Client: The target is an RWD domain-containing protein from Oikopleura dioica: MERSFSQFGHADHFNFDAALGLNDMQAQLEEIRDIESYLPHFKISYLNPSPIDICSLRESLSDENGNTNGLHLELESALRCDDQDFELVIHLELPNQYPSLETPHVSFICSGLSENVNTYLNKYLTKKLARELNPNGVLLETVIWIQSQVSHELQNRNKTLSTMNTIAILR

The starting design is a 65-residue minibinder: PPRSLEEVISRVAKAFLWFTNDDDDDDDLDDDDDDFFGSSAETRAFLRRQLGSYFAYLRRLAARR

Modelled complex:
Amino acid sequence: MERSFSQFGHADHFNFDAALGLNDMQAQLEEIRDIESYLPHFKISYLNPSPIDICSLRESLSDENGNTNGLHLELESALRCDDQDFELVIHLELPNQYPSLETPHVSFICSGLSENVNTYLNKYLTKKLARELNPNGVLLETVIWIQSQVSHELQNRNKTLSTMNTIAILR
Amino acid sequence: PPRSLEEVISRVAKAFLWFTNDDDDDDDLDDDDDDFFGSSAETRAFLRRQLGSYFAYLRRLAARR
């Protein structure tokens, strides 16, 4: 009675298995499936391992024989703003013990944003992701946040430029 | 199978507050006064509205499954 647990947990051993990351590769693959399902406009490219290696990874997990490498993939989408198309590229590098014991390494570049804005947003994102563990995973949420933040910055990219141009003209 | 839409919406909303809360993050951004468009309050309001529209889209997508 005095111990409150989530509806899935025993206090000791079951949570310990999840914390050990025995299912981390499976959790990573499940998050990628979520991205495919809820963000179908992103083109997913697996950089290391390849799609063939992903099938081998699932068998390796089954056999306990795996020297698993972390997933490294690239998500690409076009973003439309002001009748122009801009390219958003997101890189996901998932350590072997993500999500149970490690944080993900995420970066992105958007072609319509200045180098300063891209650098600032990436620094901000990296700092936030490194701050705490997300044992249930955080990739889908992160990609959605990136898309939303970049879209906002794209919508405002011309405000500063337009203001500067107006000032220059009046001189 | 993929997570349910309801779980996705709940998780995204929670993460969104976490990503956009800059009250507790000041060490690397001491001089970020106006390099970045949108004050933190205006940015949060805009992104919250945009996120609401995205949730409505996700609900329509799930209903068509």
């Amino acid at each position: 009675m005095e111990r409150s647990f989530s509806q899935f947990g025993h206090a000791d051993h079951f949570n310990f298995d999840a914390a050990l990351g025995l299912n981390d590769m499976q959790a990573q693959l499940e998050e990628i499936r979520d991205i495919e399902s809820y963000l179908p406009h992103f083109k997913i490219s697996y950089l290391n391992p390849s799609p063939i290696d992903i099938c081998s990874l699932r068998e390796s997990l089954s056999d306990e024989n795996g020297n698993t490498n972390g997933l490294h993939l690239e998500l690409e989408s076009a973003l439309r703003c002001d009748d122009q198309d801009f390219e958003l590229v997101i890189h996901l590098e998932l350590p072997n013990q993500y999500p149970s014991l490690e944080t993900p390494h995420v970066s992105f570049i958007c072609s319509g944003l200045s180098e300063n804005v891209n650098t600032y947003l990436n620094k901000y994102l990296t700092k936030k992701l490194a701050r705490e563990l997300n044992p249930n995973g955080v990739l889908l949420e992160t990609v959605i946040w990136i898309q939303s933040q970049v879209s906002h910055e794209l919508q405002n990219r011309n405000k500063t430029l337009s203001t500067m141009n107006t000032i220059a003209i009046l001189r | 199978p993929p997570r349910s839409l309801e779980e996705v919406i709940s998780r995204v909303a929670k993460a969104f507050l976490w990503f956009t809360n800059d009250d507790d993050d000041d060490d690397d951004l001491d001089d970020d006064d106006d390099d970045f468009f949108g004050s933190s309050a205006e940015t949060r309001a805009f992104l919250r509205r945009q996120l609401g529209s995205y949730f409505a889209y996700l609900r329509r997508l799930a209903a068509r499954r």

Where does it sit?

Consultant: On a mostly helical surface that includes target Y38, Y124, I144, W145 and H152. Every structure and binding verdict here comes from computation, not experiment.

Client: The first trial is D33L, at a binder aspartate with no steady contact. Will the target be bound less tightly?

Consultant: No, about equally tightly, by prediction. The leucine meets target Y120, apparently too little to matter, so the starting design remains the current lead.

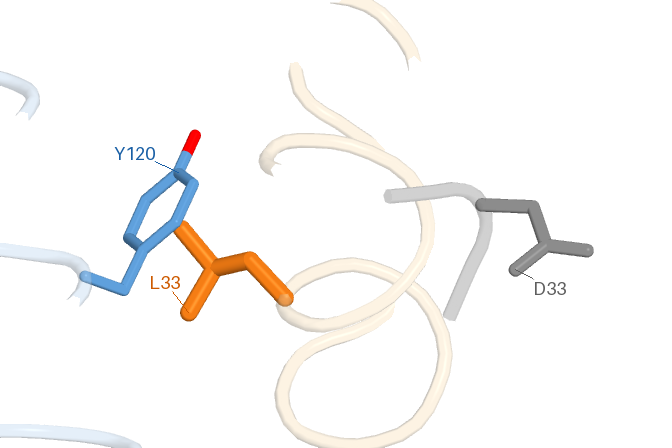
Binder D33L near target Y120, with the old side chain gray, the new one orange and the target blue. Each close-up shows one of several predicted models, with close polar atoms joined by dashes; the text goes by what most predictions agree on, which may be fewer bonds.

Client: Binder R3 forms a salt bridge with target D34, and binder L29 rests on target Y124. Will R3S with L29E engage the target more strongly?

Consultant: No, the predicted strength is similar, and neither is kept. The glutamate loses touch, but the serine hydrogen-bonds to target D34 and retains the backbone bonds to target D34 and Y38, which may make the salt bridge dispensable.

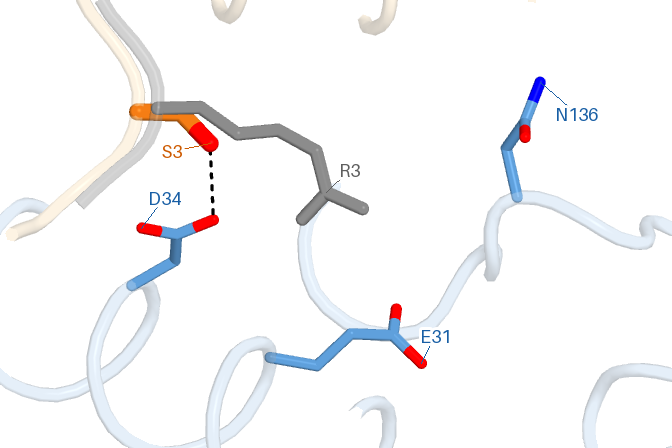
Binder R3S with target E31, D34 and N136.

Client: Binder W18 lies against target K128, L129 and E132, while binder D24 pairs with target R131. With W18R and D24E, is binding tightened or loosened?

Consultant: Seemingly neither, in the model, so both are dropped. The glutamate loses the pairing. The arginine bonds to target E132 and N134, perhaps offsetting the lost packing.

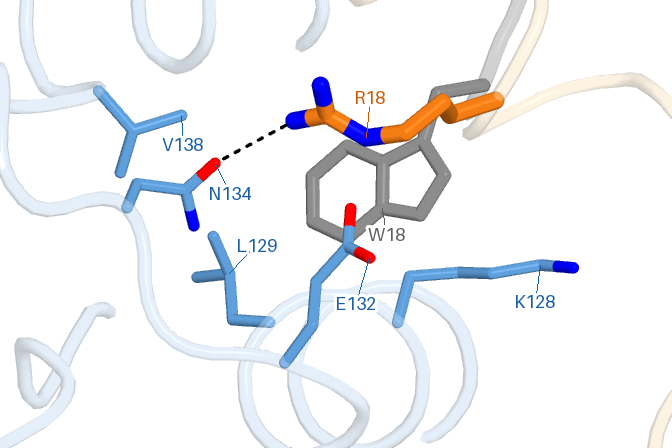
Binder W18R with target K128, L129, E132 and N134.

Client: Binder D28 only grazes target K127. Does binding rise after D28Q?

Consultant: No, predicted binding stays flat. The glutamine finds no lasting partner in this loop and is set aside.

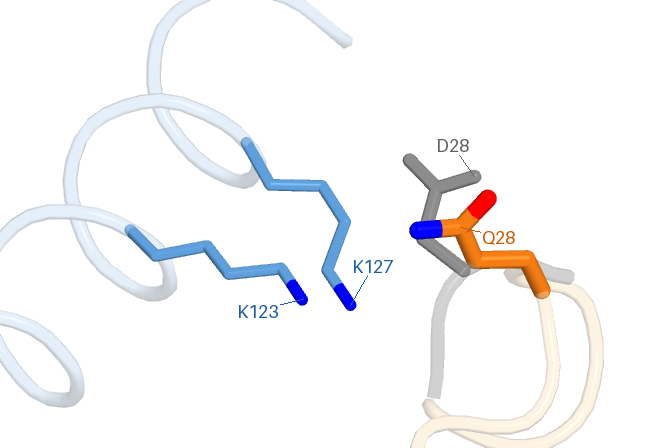
Binder D28Q near target K123 and K127.

Client: Binder D34 has no steady contact, and binder L58 leans on target Y38. Will the target be bound less tightly after D34F and L58F?

Consultant: No, more tightly, the prediction says, and this becomes the current lead. Binder F34 meets target Y120, while binder F58 spans target Y38 and I144. Both rings plausibly cover hydrophobic surface, though this trial cannot divide the credit.

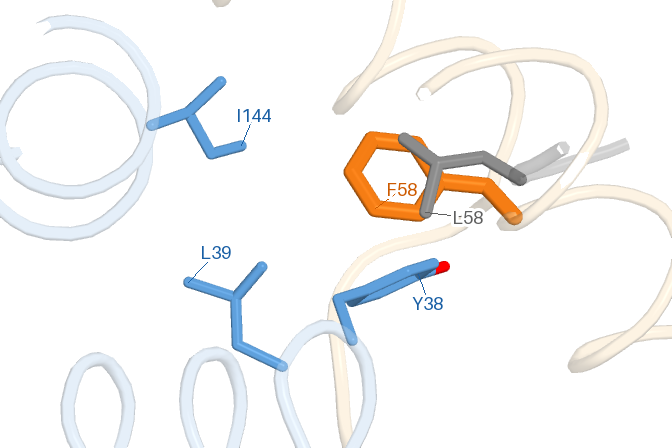
Binder L58F with target Y38, L39 and I144.

Client: Binder K14 touches nothing consistently. Will K14R strengthen engagement?

Consultant: No, it is modelled as about equally strong. Arginine keeps the charge, finds no partner either, and is not adopted.

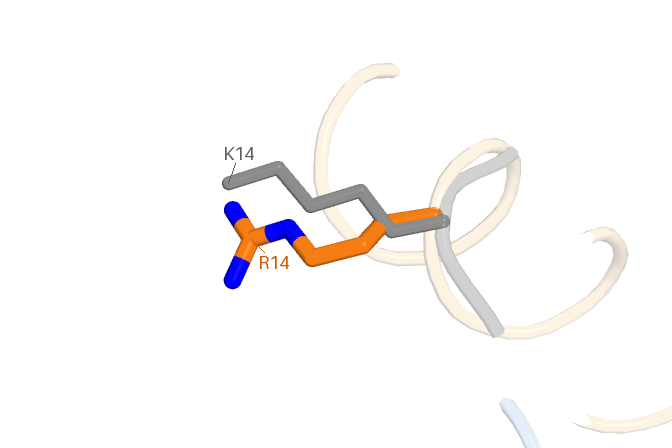
Binder K14R, with no target residue close enough to draw.

Client: Binder V8 sits against target Y38 and L140. Binder Y54 contacts target L39 and I144 and hydrogen-bonds to target Q147. Do V8A and Y54W tighten or loosen binding?

Consultant: They loosen it, by the look of the model, and the pair is rejected. The tryptophan lies on target L39, I144 and Q147 and bonds to S148, while the alanine no longer reaches target L140. That lost hydrophobic contact may be the cost, but neither mutation is isolated.

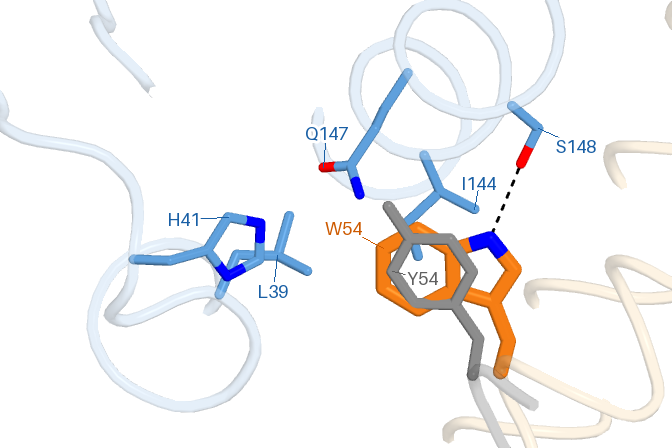
Binder Y54W with target L39, I144, Q147 and S148.

Client: Binder F46 covers target S151, H152 and Q155. Determine whether binding rises after F46A.

Consultant: No, predicted binding falls, so the phenylalanine stays. Alanine just brushes target H152, and a methyl group is probably too small to cover this stretch of helix.

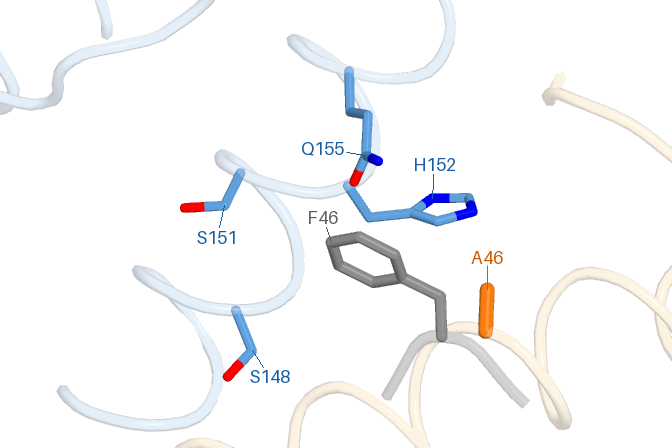
Binder F46A with target S151, H152 and Q155.

Client: Binder P1 has no regular partner, and binder T43 rests on target H152. Is the target bound less tightly after P1L and T43P?

Consultant: Yes, less tightly, by prediction, and both are discarded. The leucine hardly reaches target R33, and the new proline hardly reaches target H152. Proline may also disturb the binder's third helix, though the blame cannot be assigned.

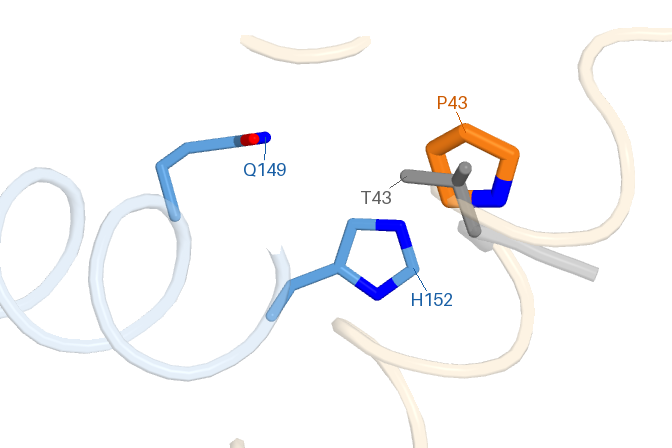
Binder T43P with target Q149 and H152.

Client: Binder F34 contacts target Y120, while binder E42 has no steady contact. Will F34L and E42S give stronger engagement?

Consultant: No, the computed strength is much the same, so the current lead stands. The serine skims target H152. The leucine leaves target Y120, but binder F36 picks it up. This hints that F58 mattered more than F34 in the earlier gain.

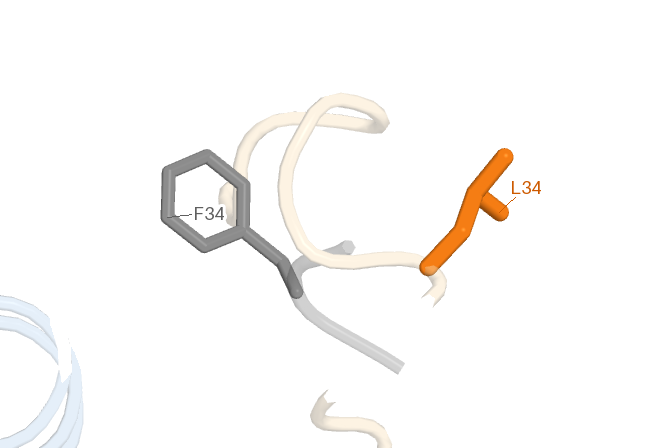
Binder F34L, with the old binder overlaid on the new pose and no target residue close enough to draw.

Client: Binder G38, in the second helix, makes no steady contact. With G38F, is binding tightened or loosened?

Consultant: Tightened, according to the model, and it joins the current lead. The ring settles against target L121, Y124, W145 and Q149, probably filling a largely hydrophobic space that glycine left empty. Nearby, binder F34 shifts to target Y124 and binder D33 meets target Y120.

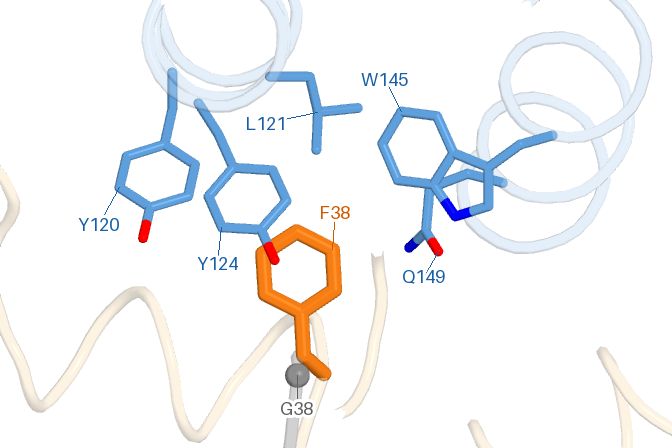
Binder G38F with target L121, Y124, W145 and Q149.

Client: Binder L5 bonds through its backbone to target Y38, and binder F46 covers target S151, H152 and Q155. Does binding rise after L5W and F46H?

Consultant: No, it is predicted to stay level, and neither is retained. The tryptophan adds packing on target Y38. The histidine still covers target S151 and H152 and bonds to the backbone of target S148, so another ring seems acceptable there.

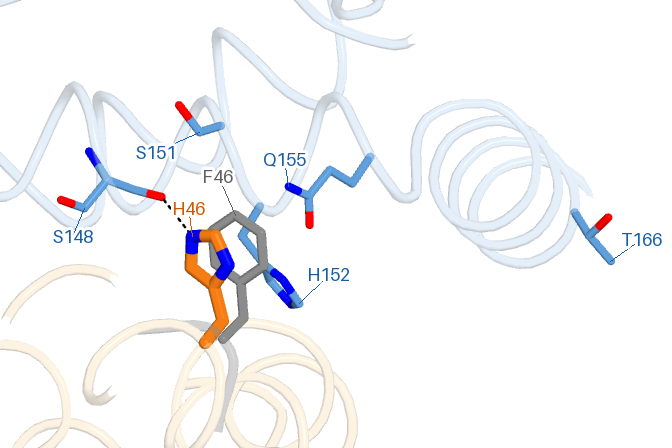
Binder F46H with target S148, S151, H152 and Q155.

Client: Binder T43 touches target H152, and binder F58 spans target Y38 and I144. Will T43S and F58L leave the target less tightly bound?

Consultant: Yes, far less tightly in the prediction, so both are rejected. The leucine no longer reaches target I144, the serine scarcely meets target H152, and binder E42 loses that histidine too. Shrinking both side chains probably weakens the third helix's hold at separate places.

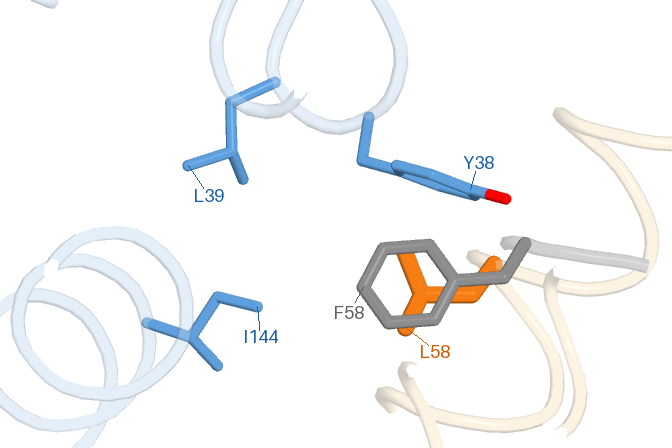
Binder F58L with target Y38, L39 and I144.

Client: Binder D33 now touches target Y120, and binder Y54 still contacts target L39, I144 and Q147. Will D33L with Y54W engage the target more strongly?

Consultant: Yes, more strongly, as modelled, making this the current lead. The leucine lies against target Y120, M164 and I167, a greasy patch ill suited to aspartate. The tryptophan extends to target H41 and hydrogen-bonds to target S148.

Neither mutation brought a gain in its earlier trial. Now binder V8 is intact and binder F38 may position the second helix better, but either mutation, or both, could be responsible.

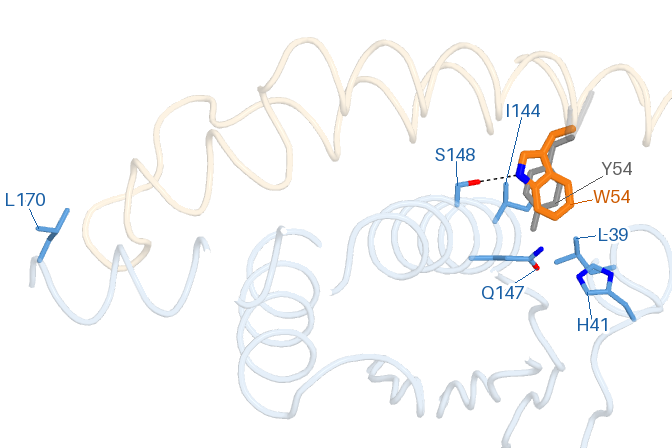
Binder Y54W with target L39, H41, I144, Q147 and S148.

Client: Binder F46 lies along target S151, H152 and Q155, and binder L47 touches target S148. Is binding tightened or loosened by F46Y and L47Y?

Consultant: Seemingly neither, by prediction, so they are left out. Binder Y46 bonds to the target backbone at S148 and H152, and binder Y47 to target Q149. Binder F37 and T43 lose hydrogen bonds, however, so the changes may cancel.

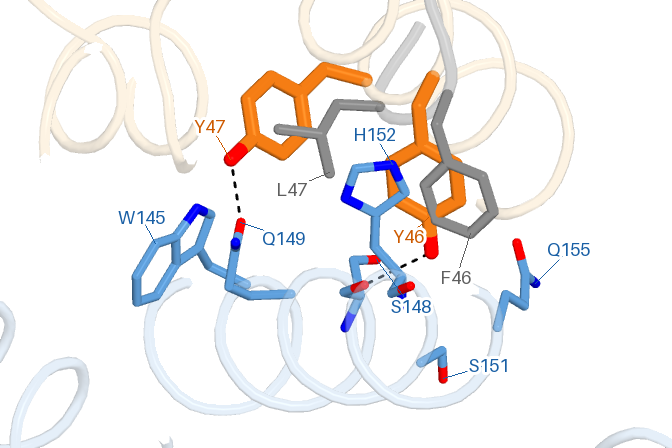
Binder F46Y and L47Y with target S148, Q149, S151 and H152.

Client: Binder F16 nestles against target I144, W145 and S148. Does binding rise after F16I?

Consultant: No, computed binding falls, and the phenylalanine is kept. Isoleucine holds only target W145. It is hydrophobic too, but probably lacks the ring's reach.

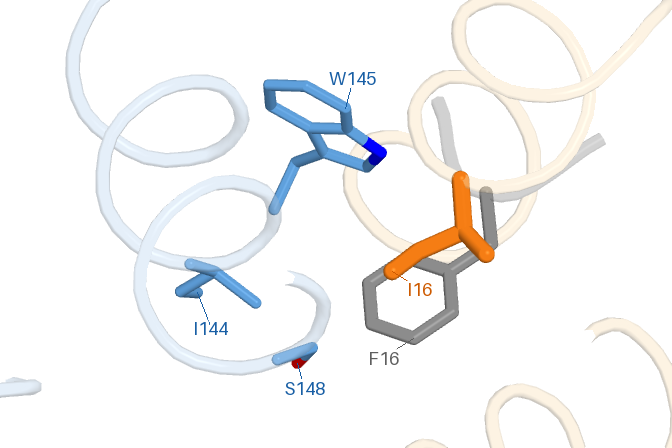
Binder F16I with target I144, W145 and S148.

Client: Binder K14 still has no steady partner. Will the target be bound less tightly after K14R on this lead?

Consultant: No, equally tightly, as predicted, so the lysine stays. Arginine now forms a salt bridge with target E132, but water may compete for that pairing and leave little benefit.

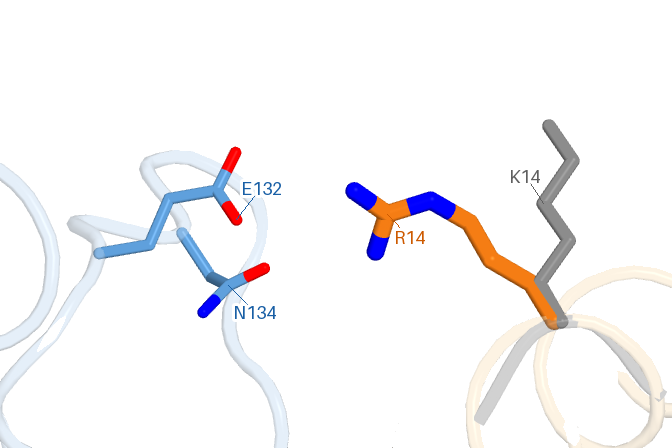
Binder K14R with target E132 and N134.

Client: Which design is best overall?

Consultant: The one carrying D33L, D34F, G38F, Y54W and L58F, predicted to bind far better than the start: PPRSLEEVISRVAKAFLWFTNDDDDDDDLDDDLFDFFFSSAETRAFLRRQLGSWFAYFRRLAARR

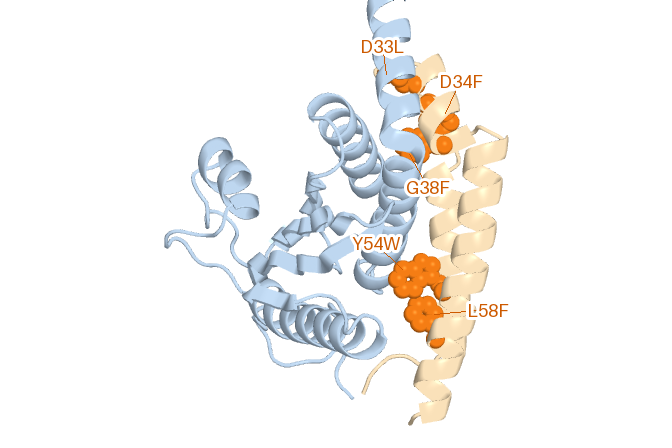
The final complex, with the target pale blue, the binder pale orange and the changed side chains as orange spheres.

Client: What does this target want from a binder?

Consultant: The predictions favor large hydrophobic side chains that reach across neighboring target residues. Single mutations give the clearest cases: binder F38 against target L121, Y124 and W145, binder F16 against target I144 and W145, and binder F46 against target H152, where histidine or tyrosine also seems tolerated.

Paired mutations suggest binder F58 and W54 around target Y38, L39 and I144, and binder L33 against target Y120, M164 and I167. They also favor keeping binder V8 and T43.

The predictions argue against shrinking these side chains or placing proline at binder position 43, and they show little return from swapping polar residues around the edges.